The binding site on the bacterial hydrogenase maturation factor HypA posed a mixed chemical problem. Its helices placed hydrophobic side chains among glutamates, while a neighbouring strand offered backbone hydrogen bonds. A binder had to cover the nonpolar surface without leaving those polar groups unsatisfied. All structures and binding effects described here were inferred by computation, not observed in experiments.

Target sequence: MHELSITESILEIALRHAAGRRVVSVHLVIGELSSYVDESIQLFWQELTRGTLAEEAVLQFAREPGELLCLDCGKQFPVRTRDFICPHCQSASALPATGQDCYVDSIEVFE

Starting minibinder sequence: KRINIPLYIDKDDGSIYTRDGTIVRDGRRRRRRRRRAARLRAVLLRAIRRALREGNYALAARLLQ

Predicted complex (target, then binder):
Amino acid sequence: MHELSITESILEIALRHAAGRRVVSVHLVIGELSSYVDESIQLFWQELTRGTLAEEAVLQFAREPGELLCLDCGKQFPVRTRDFICPHCQSASALPATGQDCYVDSIEVFE
Amino acid sequence: KRINIPLYIDKDDGSIYTRDGTIVRDGRRRRRRRRRAARLRAVLLRAIRRALREGNYALAARLLQ
């Protein structure tokens, strides 16, 4: 399960950078074109953090816009709607170019 | 205290890397692969049971895939 593996990595990043302090929150940025589901990550976070310094830490989800690559005309364009239509040539044949990444932007810890 | 990190996570192997692509943690070279697999399976099962208990059957079905 991809959400479980990524949640494990989120916890590792948070605990390492907390350096022995209790984690209050984690700011997680998910690309809009990723397949990650916030609910799955939240559920795994609750289970994975049990007994750690990140137990009860709040995940703050933000979505980052993505861009598509038109396969017919070769131009990149931002996602504006879910129909993925190229604004330059009206092609429906586009693939994600950016916006599939997930990263931990910051954490908040107790002093 | 807020700590700025920007670290990316590889969706396939869980490697952790910086914005410029420098690997900080290689997800492919974990010494305790058998232990990790057992632990993650247990977490998955608990998550599924929780979703079922809360009546979130769509989420439970997703996790079973």
């Amino acid at each position: 399960m991809h959400e479980l593996s990524i949640t494990e990595s989120i916890l590792e990043i948070a605990l390492r950078h907390a350096a022995g302090r209790r984690v209050v929150s984690v700011h997680l940025v998910i690309g809009e074109l990723s397949s990650y589901v916030d609910e799955s990550i939240q559920l795994f976070w609750q289970e994975l953090t049990r007994g750690t310094l990140a137990e009860e830490a709040v995940l703050q989800f933000a979505r980052e816009p993505g861009e598509l690559l038109c396969l017919d005309c070769g131009k990149q364009f931002p996602v504006r709607t879910r129909d993925f239509i190229c604004p330059h040539c009206q092609s429906a044949s586009a693939l994600p170019a950016t916006g599939q990444d997930c990263y931990v932007d910051s954490i908040e810890v107790f002093e | 205290k807020r700590i700025n990190i920007p670290l990316y996570i590889d969706k396939d192997d869980g490697s952790i890397y910086t914005r410029d692509g420098t690997i900080v943690r290689d997800g492919r070279r974990r010494r305790r692969r058998r232990r990790r697999a057992a632990r993650l399976r247990a977490v998955l099962l608990r998550a599924i049971r929780r979703a079922l208990r809360e009546g979130n059957y769509a989420l439970a079905a997703r996790l079973l895939q």

Each design was compared with the parent sequence, meaning the best one up to that point. All mutations were in the 65-residue binder.

## Design 1: position 36

Arg36→Ala was predicted to weaken binding and was not retained. In the binder's second helix, Arg36 had lain against target Glu8 and formed a salt bridge with it. Alanine made no lasting contact, suggesting that this position needed enough length to reach the target helix.

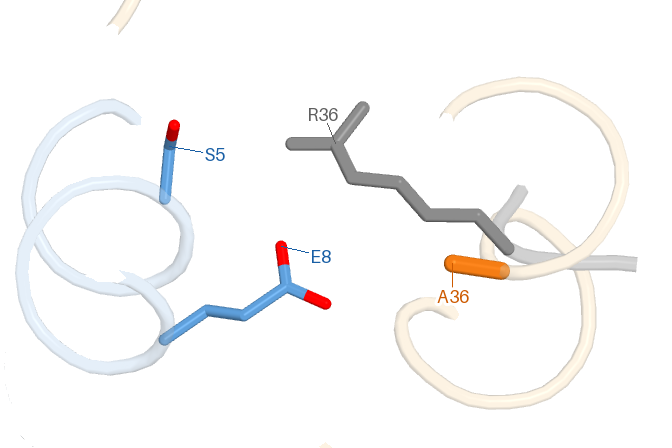
Binder Arg36→Ala near target Ser5 and Glu8, with the old side chain gray, the new one orange and target residues blue. These views use one predicted model apiece and draw its polar contacts as dashes; the discussion ignores those that don't recur across predictions.

## Design 2: positions 2, 7, 11 and 47

Arg2→Glu, Leu7→Val, Lys11→Gln and Ala47→Asn were together far inferior by the score. No reliable binding geometry emerged, so no single cause could be assigned. In the parent sequence, Arg2 had hydrogen-bonded to target Ser106, Leu7 had touched target Ile13, and Lys11 had been peripheral. Ala47 had fitted against target Leu43 and Phe44, a plausibly poor setting for a larger, polar asparagine.

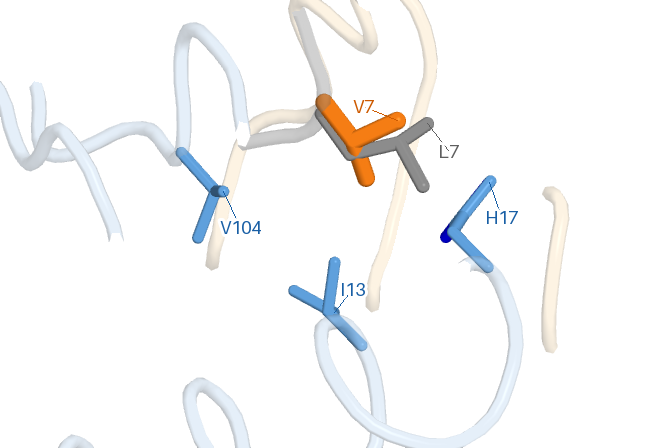
Binder Leu7→Val with target Ile13, His17 and Val104.

## Design 3: position 30

Arg30→Lys left predicted binding essentially unchanged, and arginine was kept. Lysine in the first helix lost the salt bridge to target Glu12. That pairing appeared dispensable, perhaps because binder Arg25 also engaged the same glutamate.

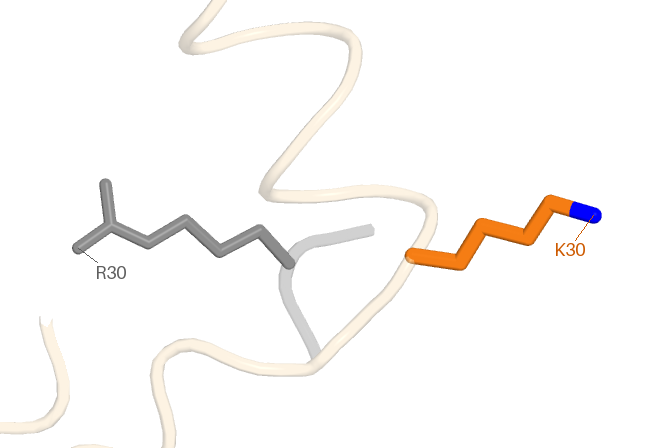
Binder Arg30→Lys, with the old binder laid onto the new pose and no target residue near enough to draw.

## Design 4: position 7

Leu7→Glu was predicted to be harmless but brought no advantage, so leucine stayed. Glutamate in the second strand preserved the backbone hydrogen bond to target Val104 and the contact with Ile13. It also formed a salt bridge with target Arg16 and a hydrogen bond with His17. These gains may only have offset the cost of removing water from a carboxylate.

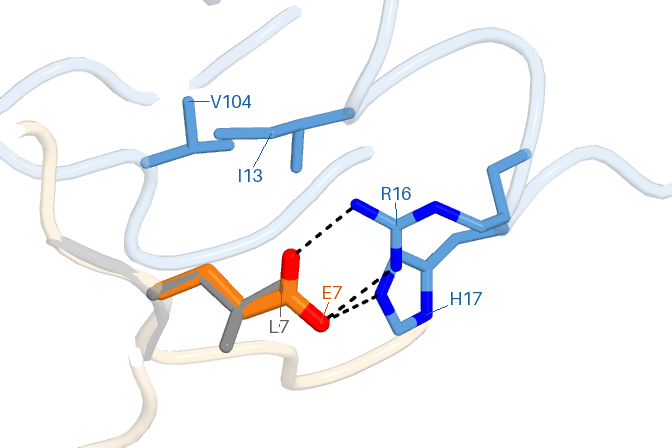
Binder Leu7→Glu with target Ile13, Arg16, His17 and Val104.

## Design 5: positions 40, 50 and 56

With Leu40→Tyr, Arg50→Tyr and Asn56→Gln, predicted binding was about the same, and the parent sequence stood. Tyr40 still touched target Leu4 but not Glu8. Tyr50 kept the contact with target Leu43 while giving up polar bonds to Gln46 and Glu47, a loss possibly balanced by relief of repulsion from the target's own Arg50. Gln56 in the loop had no stable partner.

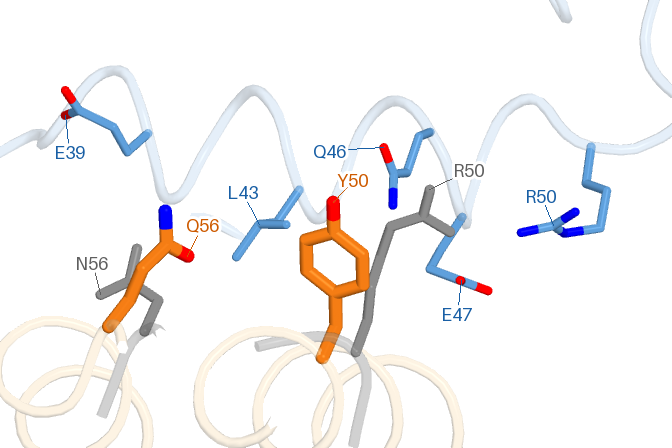
Binder Arg50→Tyr and Asn56→Gln with target Glu39, Leu43, Gln46, Glu47 and Arg50.

## Design 6: positions 2, 14 and 40

The design carrying Arg2→His, Gly14→Pro and Leu40→Asp was predicted to bind more weakly. His2 touched target Ser106 without arginine's hydrogen bond, and Pro14, which has no amide hydrogen, lost the backbone bond to target Ser9. Asp40 placed a negative charge against target Leu4 and near Glu8. That mismatch was a plausible cause, although it was not tested alone.

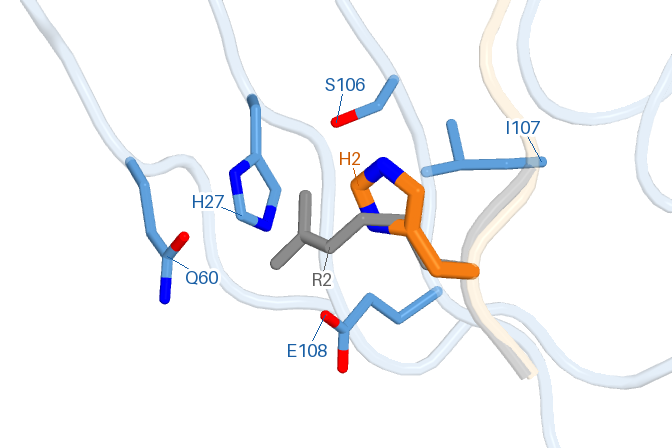
Binder Arg2→His with target His27, Gln60, Ser106, Ile107 and Glu108.

## Design 7: positions 4, 16, 25 and 56

Asn4→Lys, Ile16→Leu, Arg25→Ile and Asn56→Met reduced predicted binding. Lys4 gained a salt bridge to target Asp105, but Leu16 in the third strand reached only target Ile13, where isoleucine had also covered Ser9 and Glu12. Ile25 gave up the salt bridge to target Glu12, and Met56 found no partner. Thinner coverage of the target helix probably outweighed the new charge pair.

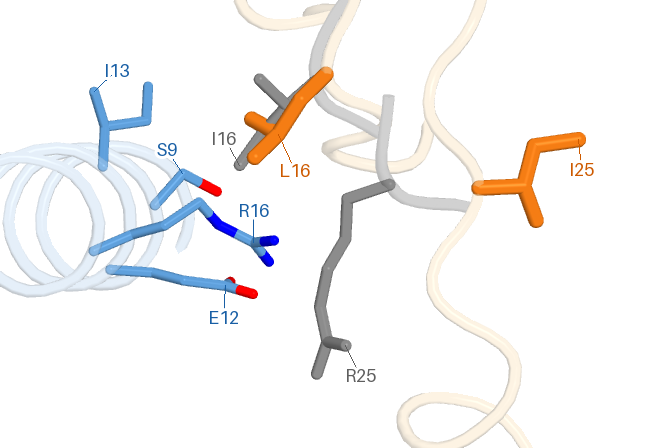
Binder Ile16→Leu and Arg25→Ile with target Ser9, Glu12, Ile13 and Arg16.

## Design 8: positions 1, 5 and 6

Lys1→Met, Ile5→Val and Pro6→Gly were neutral by the score and were not adopted. Met1 replaced a like-charge approach to target Arg21 with side-chain packing. Val5 lost contact with target Ile13 and Ile107 but reached Val104, while Gly6 added backbone bonds to target Val104 and Asp105. Strand pairing persisted, suggesting some freedom in the side chains here.

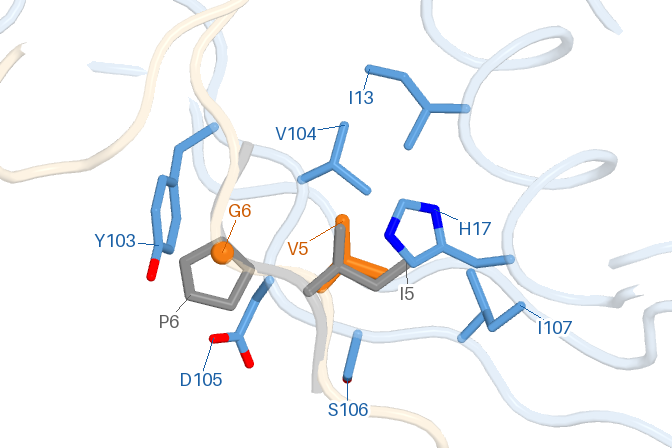
Binder Ile5→Val and Pro6→Gly with target Ile13, His17 and the strand from Tyr103 to Ile107.

## Design 9: position 62

Arg62→Tyr improved predicted binding, and this design became the parent sequence. In the third helix, arginine had formed a salt bridge with target Glu3, bonded to the Ser35 backbone and touched Val37. Tyrosine hydrogen-bonded to target Glu3 and rested against both Glu3 and Val37. Its ring and hydroxyl seemed to suit this partly nonpolar patch better than a flexible, charged chain.

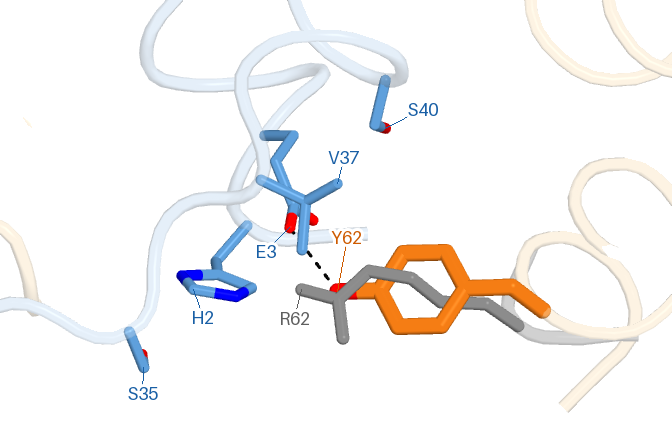
Binder Arg62→Tyr with target His2, Glu3, Ser35, Val37 and Ser40.

## Design 10: positions 5, 11, 40 and 63

Ile5→Ala, Lys11→Pro, Leu40→Met and Leu63→Ile gave tighter predicted binding, and all were carried forward. Met40 extended beyond target Leu4 and Glu8 to Leu48, Ile63 added target Met1 to its Phe44 contact, and Pro11 settled against target Tyr36. Ala5 surrendered isoleucine's packing but made a backbone bond to target His17, which binder Ile3 and Leu7 now also touched. Broader nonpolar contact may have helped, but no mutation could be credited separately.

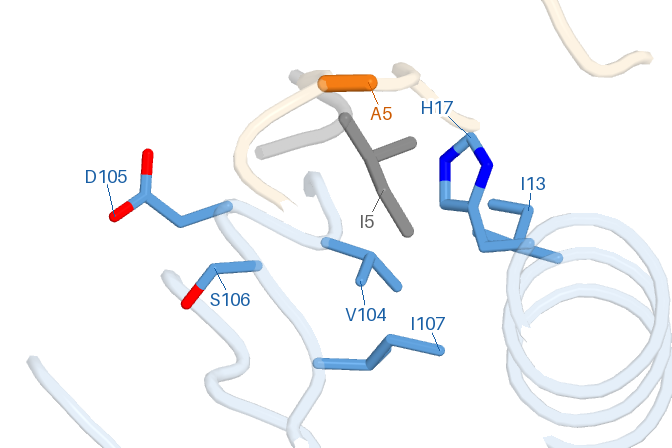
Binder Ile5→Ala with target Ile13, His17 and the strand from Val104 to Ile107.

## Design 11: positions 1, 7 and 14

Lys1→Met, Leu7→Glu and Gly14→Ala were jointly predicted to be harmful. Met1 lay against target Val109 and Glu111, Glu7 again engaged target Arg16 and His17, and Ala14 added contact with target Ser5 and Ile6. Binder Arg2 exchanged its salt bridge to target Glu108 for one to Asp105. The contacts did not explain the decline, especially as Met1 and Glu7 had each been tolerated earlier.

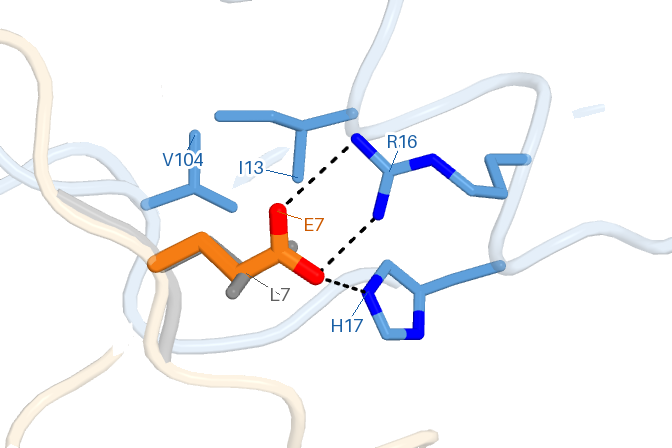
Binder Leu7→Glu with target Ile13, Arg16, His17 and Val104.

## Design 12: positions 8, 59 and 63

Tyr8→Met, Leu59→Ala and Ile63→Ser sharply reduced predicted binding and yielded no dependable model of the complex. Tyr8 had covered target Asp101 and Tyr103. In the third helix, Leu59 had met target Glu39, Ser40 and Leu43, and Ile63 had met target Met1 and Phe44. Removing nonpolar bulk from both the strand and the helix may have undermined two anchoring regions at once.

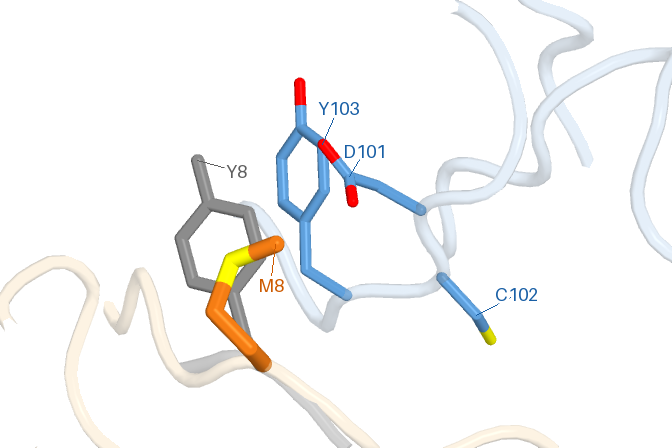
Binder Tyr8→Met with target Asp101, Cys102 and Tyr103.

## Design 13: positions 6, 14 and 36

Pro6→Gln, Gly14→Ala and Arg36→Tyr were superior by the score and produced a new parent sequence. Gln6 made backbone bonds to target Val104 and Asp105 that proline had not. Ala14 packed against target Ser5 and Ile6 while keeping the bond to Ser9, though it had also appeared in the weaker design 11. Tyr36 covered target Glu8 without a salt bridge. Considered alongside the alanine variant, this suggested that bulk mattered more than charge at position 36, although the three effects were not separated.

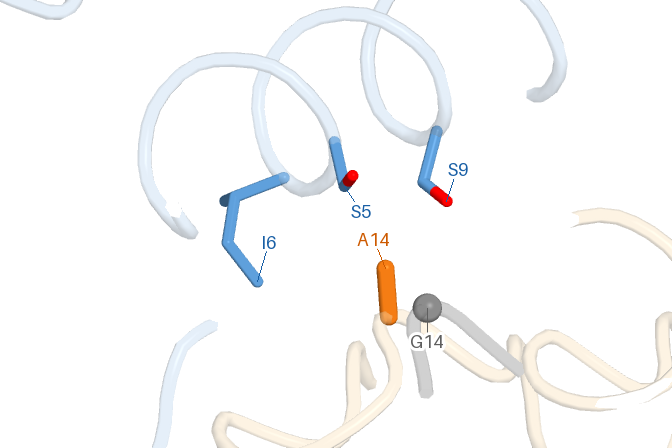
Binder Gly14→Ala with target Ser5, Ile6 and Ser9.

## Design 14: positions 1, 8, 16 and 17

The combination of Lys1→Phe, Tyr8→Lys, Ile16→Gly and Tyr17→Thr was predicted to bind far more weakly. Phe1 kept the backbone bond to target Val109, Lys8 gained a salt bridge to target Asp101, and neither residue at position 17 held a target contact. Gly16 lost all packing against target Ser9, Glu12 and Ile13. That gap, perhaps with a less stable binder strand, was the likeliest explanation.

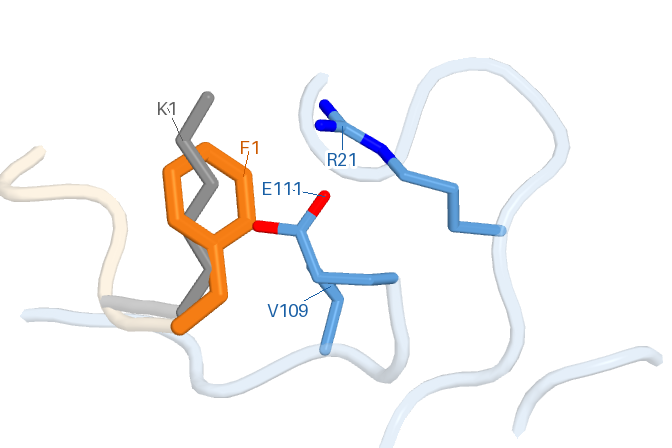
Binder Lys1→Phe with target Arg21, Val109 and Glu111.

## Design 15: position 43

Val43→Gly alone caused a large drop in predicted binding. From the second helix, valine had nestled against target Leu4, Glu47 and Leu48, and glycine reached none of them. The mutation probably left a hydrophobic cavity and may also have loosened the helix.

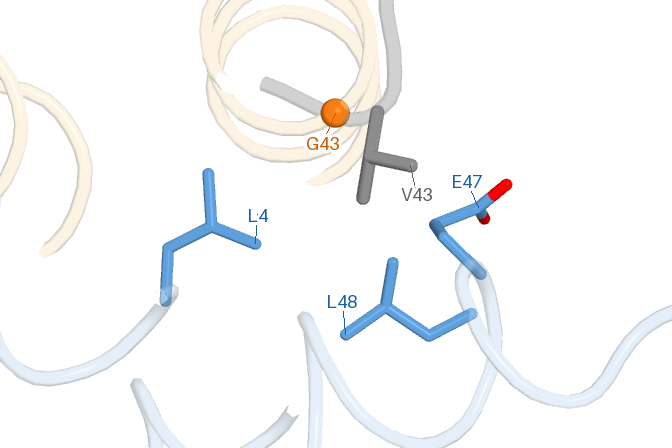
Binder Val43→Gly with target Leu4, Glu47 and Leu48.

## Design 16: positions 5, 11, 36 and 40

Ala5→Ile, Pro11→Lys, Tyr36→Arg and Met40→Leu, all returns to starting residues, were inferior by the score. Ile5 regained target Ile13, Ser106 and Ile107, Lys11 made a backbone bond to target Asp101, and Arg36 recovered its salt bridge to target Glu8. However, Leu40 fell short of target Leu48, and binder Ile3 and Leu7 lost target His17. The result supported the four replacements as a group.

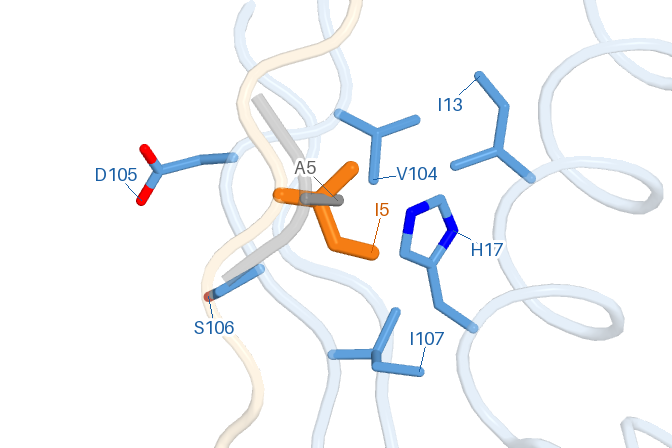
Binder Ala5→Ile with target Ile13, His17 and the strand from Val104 to Ile107.

## What the predictions favored

Design 13 was the best overall, far superior to the start by the score and with a confidently predicted interface. It carried Ile5→Ala, Pro6→Gln, Lys11→Pro, Gly14→Ala, Arg36→Tyr, Leu40→Met, Arg62→Tyr and Leu63→Ile.

Final sequence: KRINAQLYIDPDDASIYTRDGTIVRDGRRRRRRRRYAARMRAVLLRAIRRALREGNYALAAYILQ

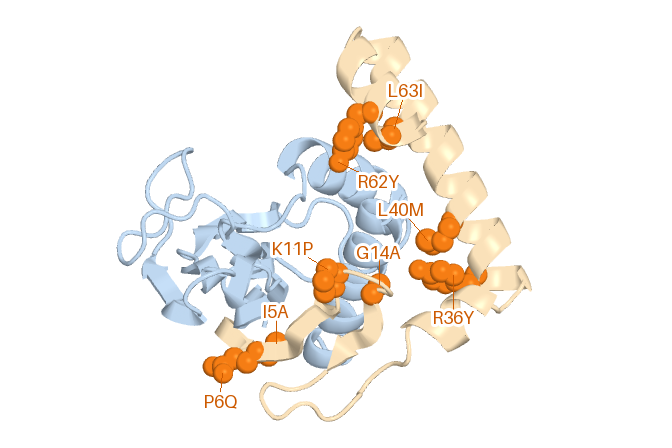
The final complex, with the target pale blue, the binder pale orange and side chains that differ from the start as orange spheres.

The predictions favored a binder whose first nine residues paired with the target backbone between Cys102 and Val109, while Ile9 and Ile16 covered the helix around target Ile13. They also favored nonpolar side chains over target Leu4, Leu43, Phe44 and Leu48: valine at 43, a long methionine at 40, a small alanine at 47 and branched residues at 59 and 63. Tyrosine suited position 62 beside target Glu3 and Val37, and position 36 appeared to need a large side chain against target Glu8. Support was most direct for positions 36, 43 and 62, which were each mutated alone.

The changes to avoid were truncation at 36 or 43 and, less certainly, truncation at 16, 59 or 63, an acid at 40 or a polar residue at 47. Added salt bridges did not reliably improve predicted binding, and close packing was generally the better guide.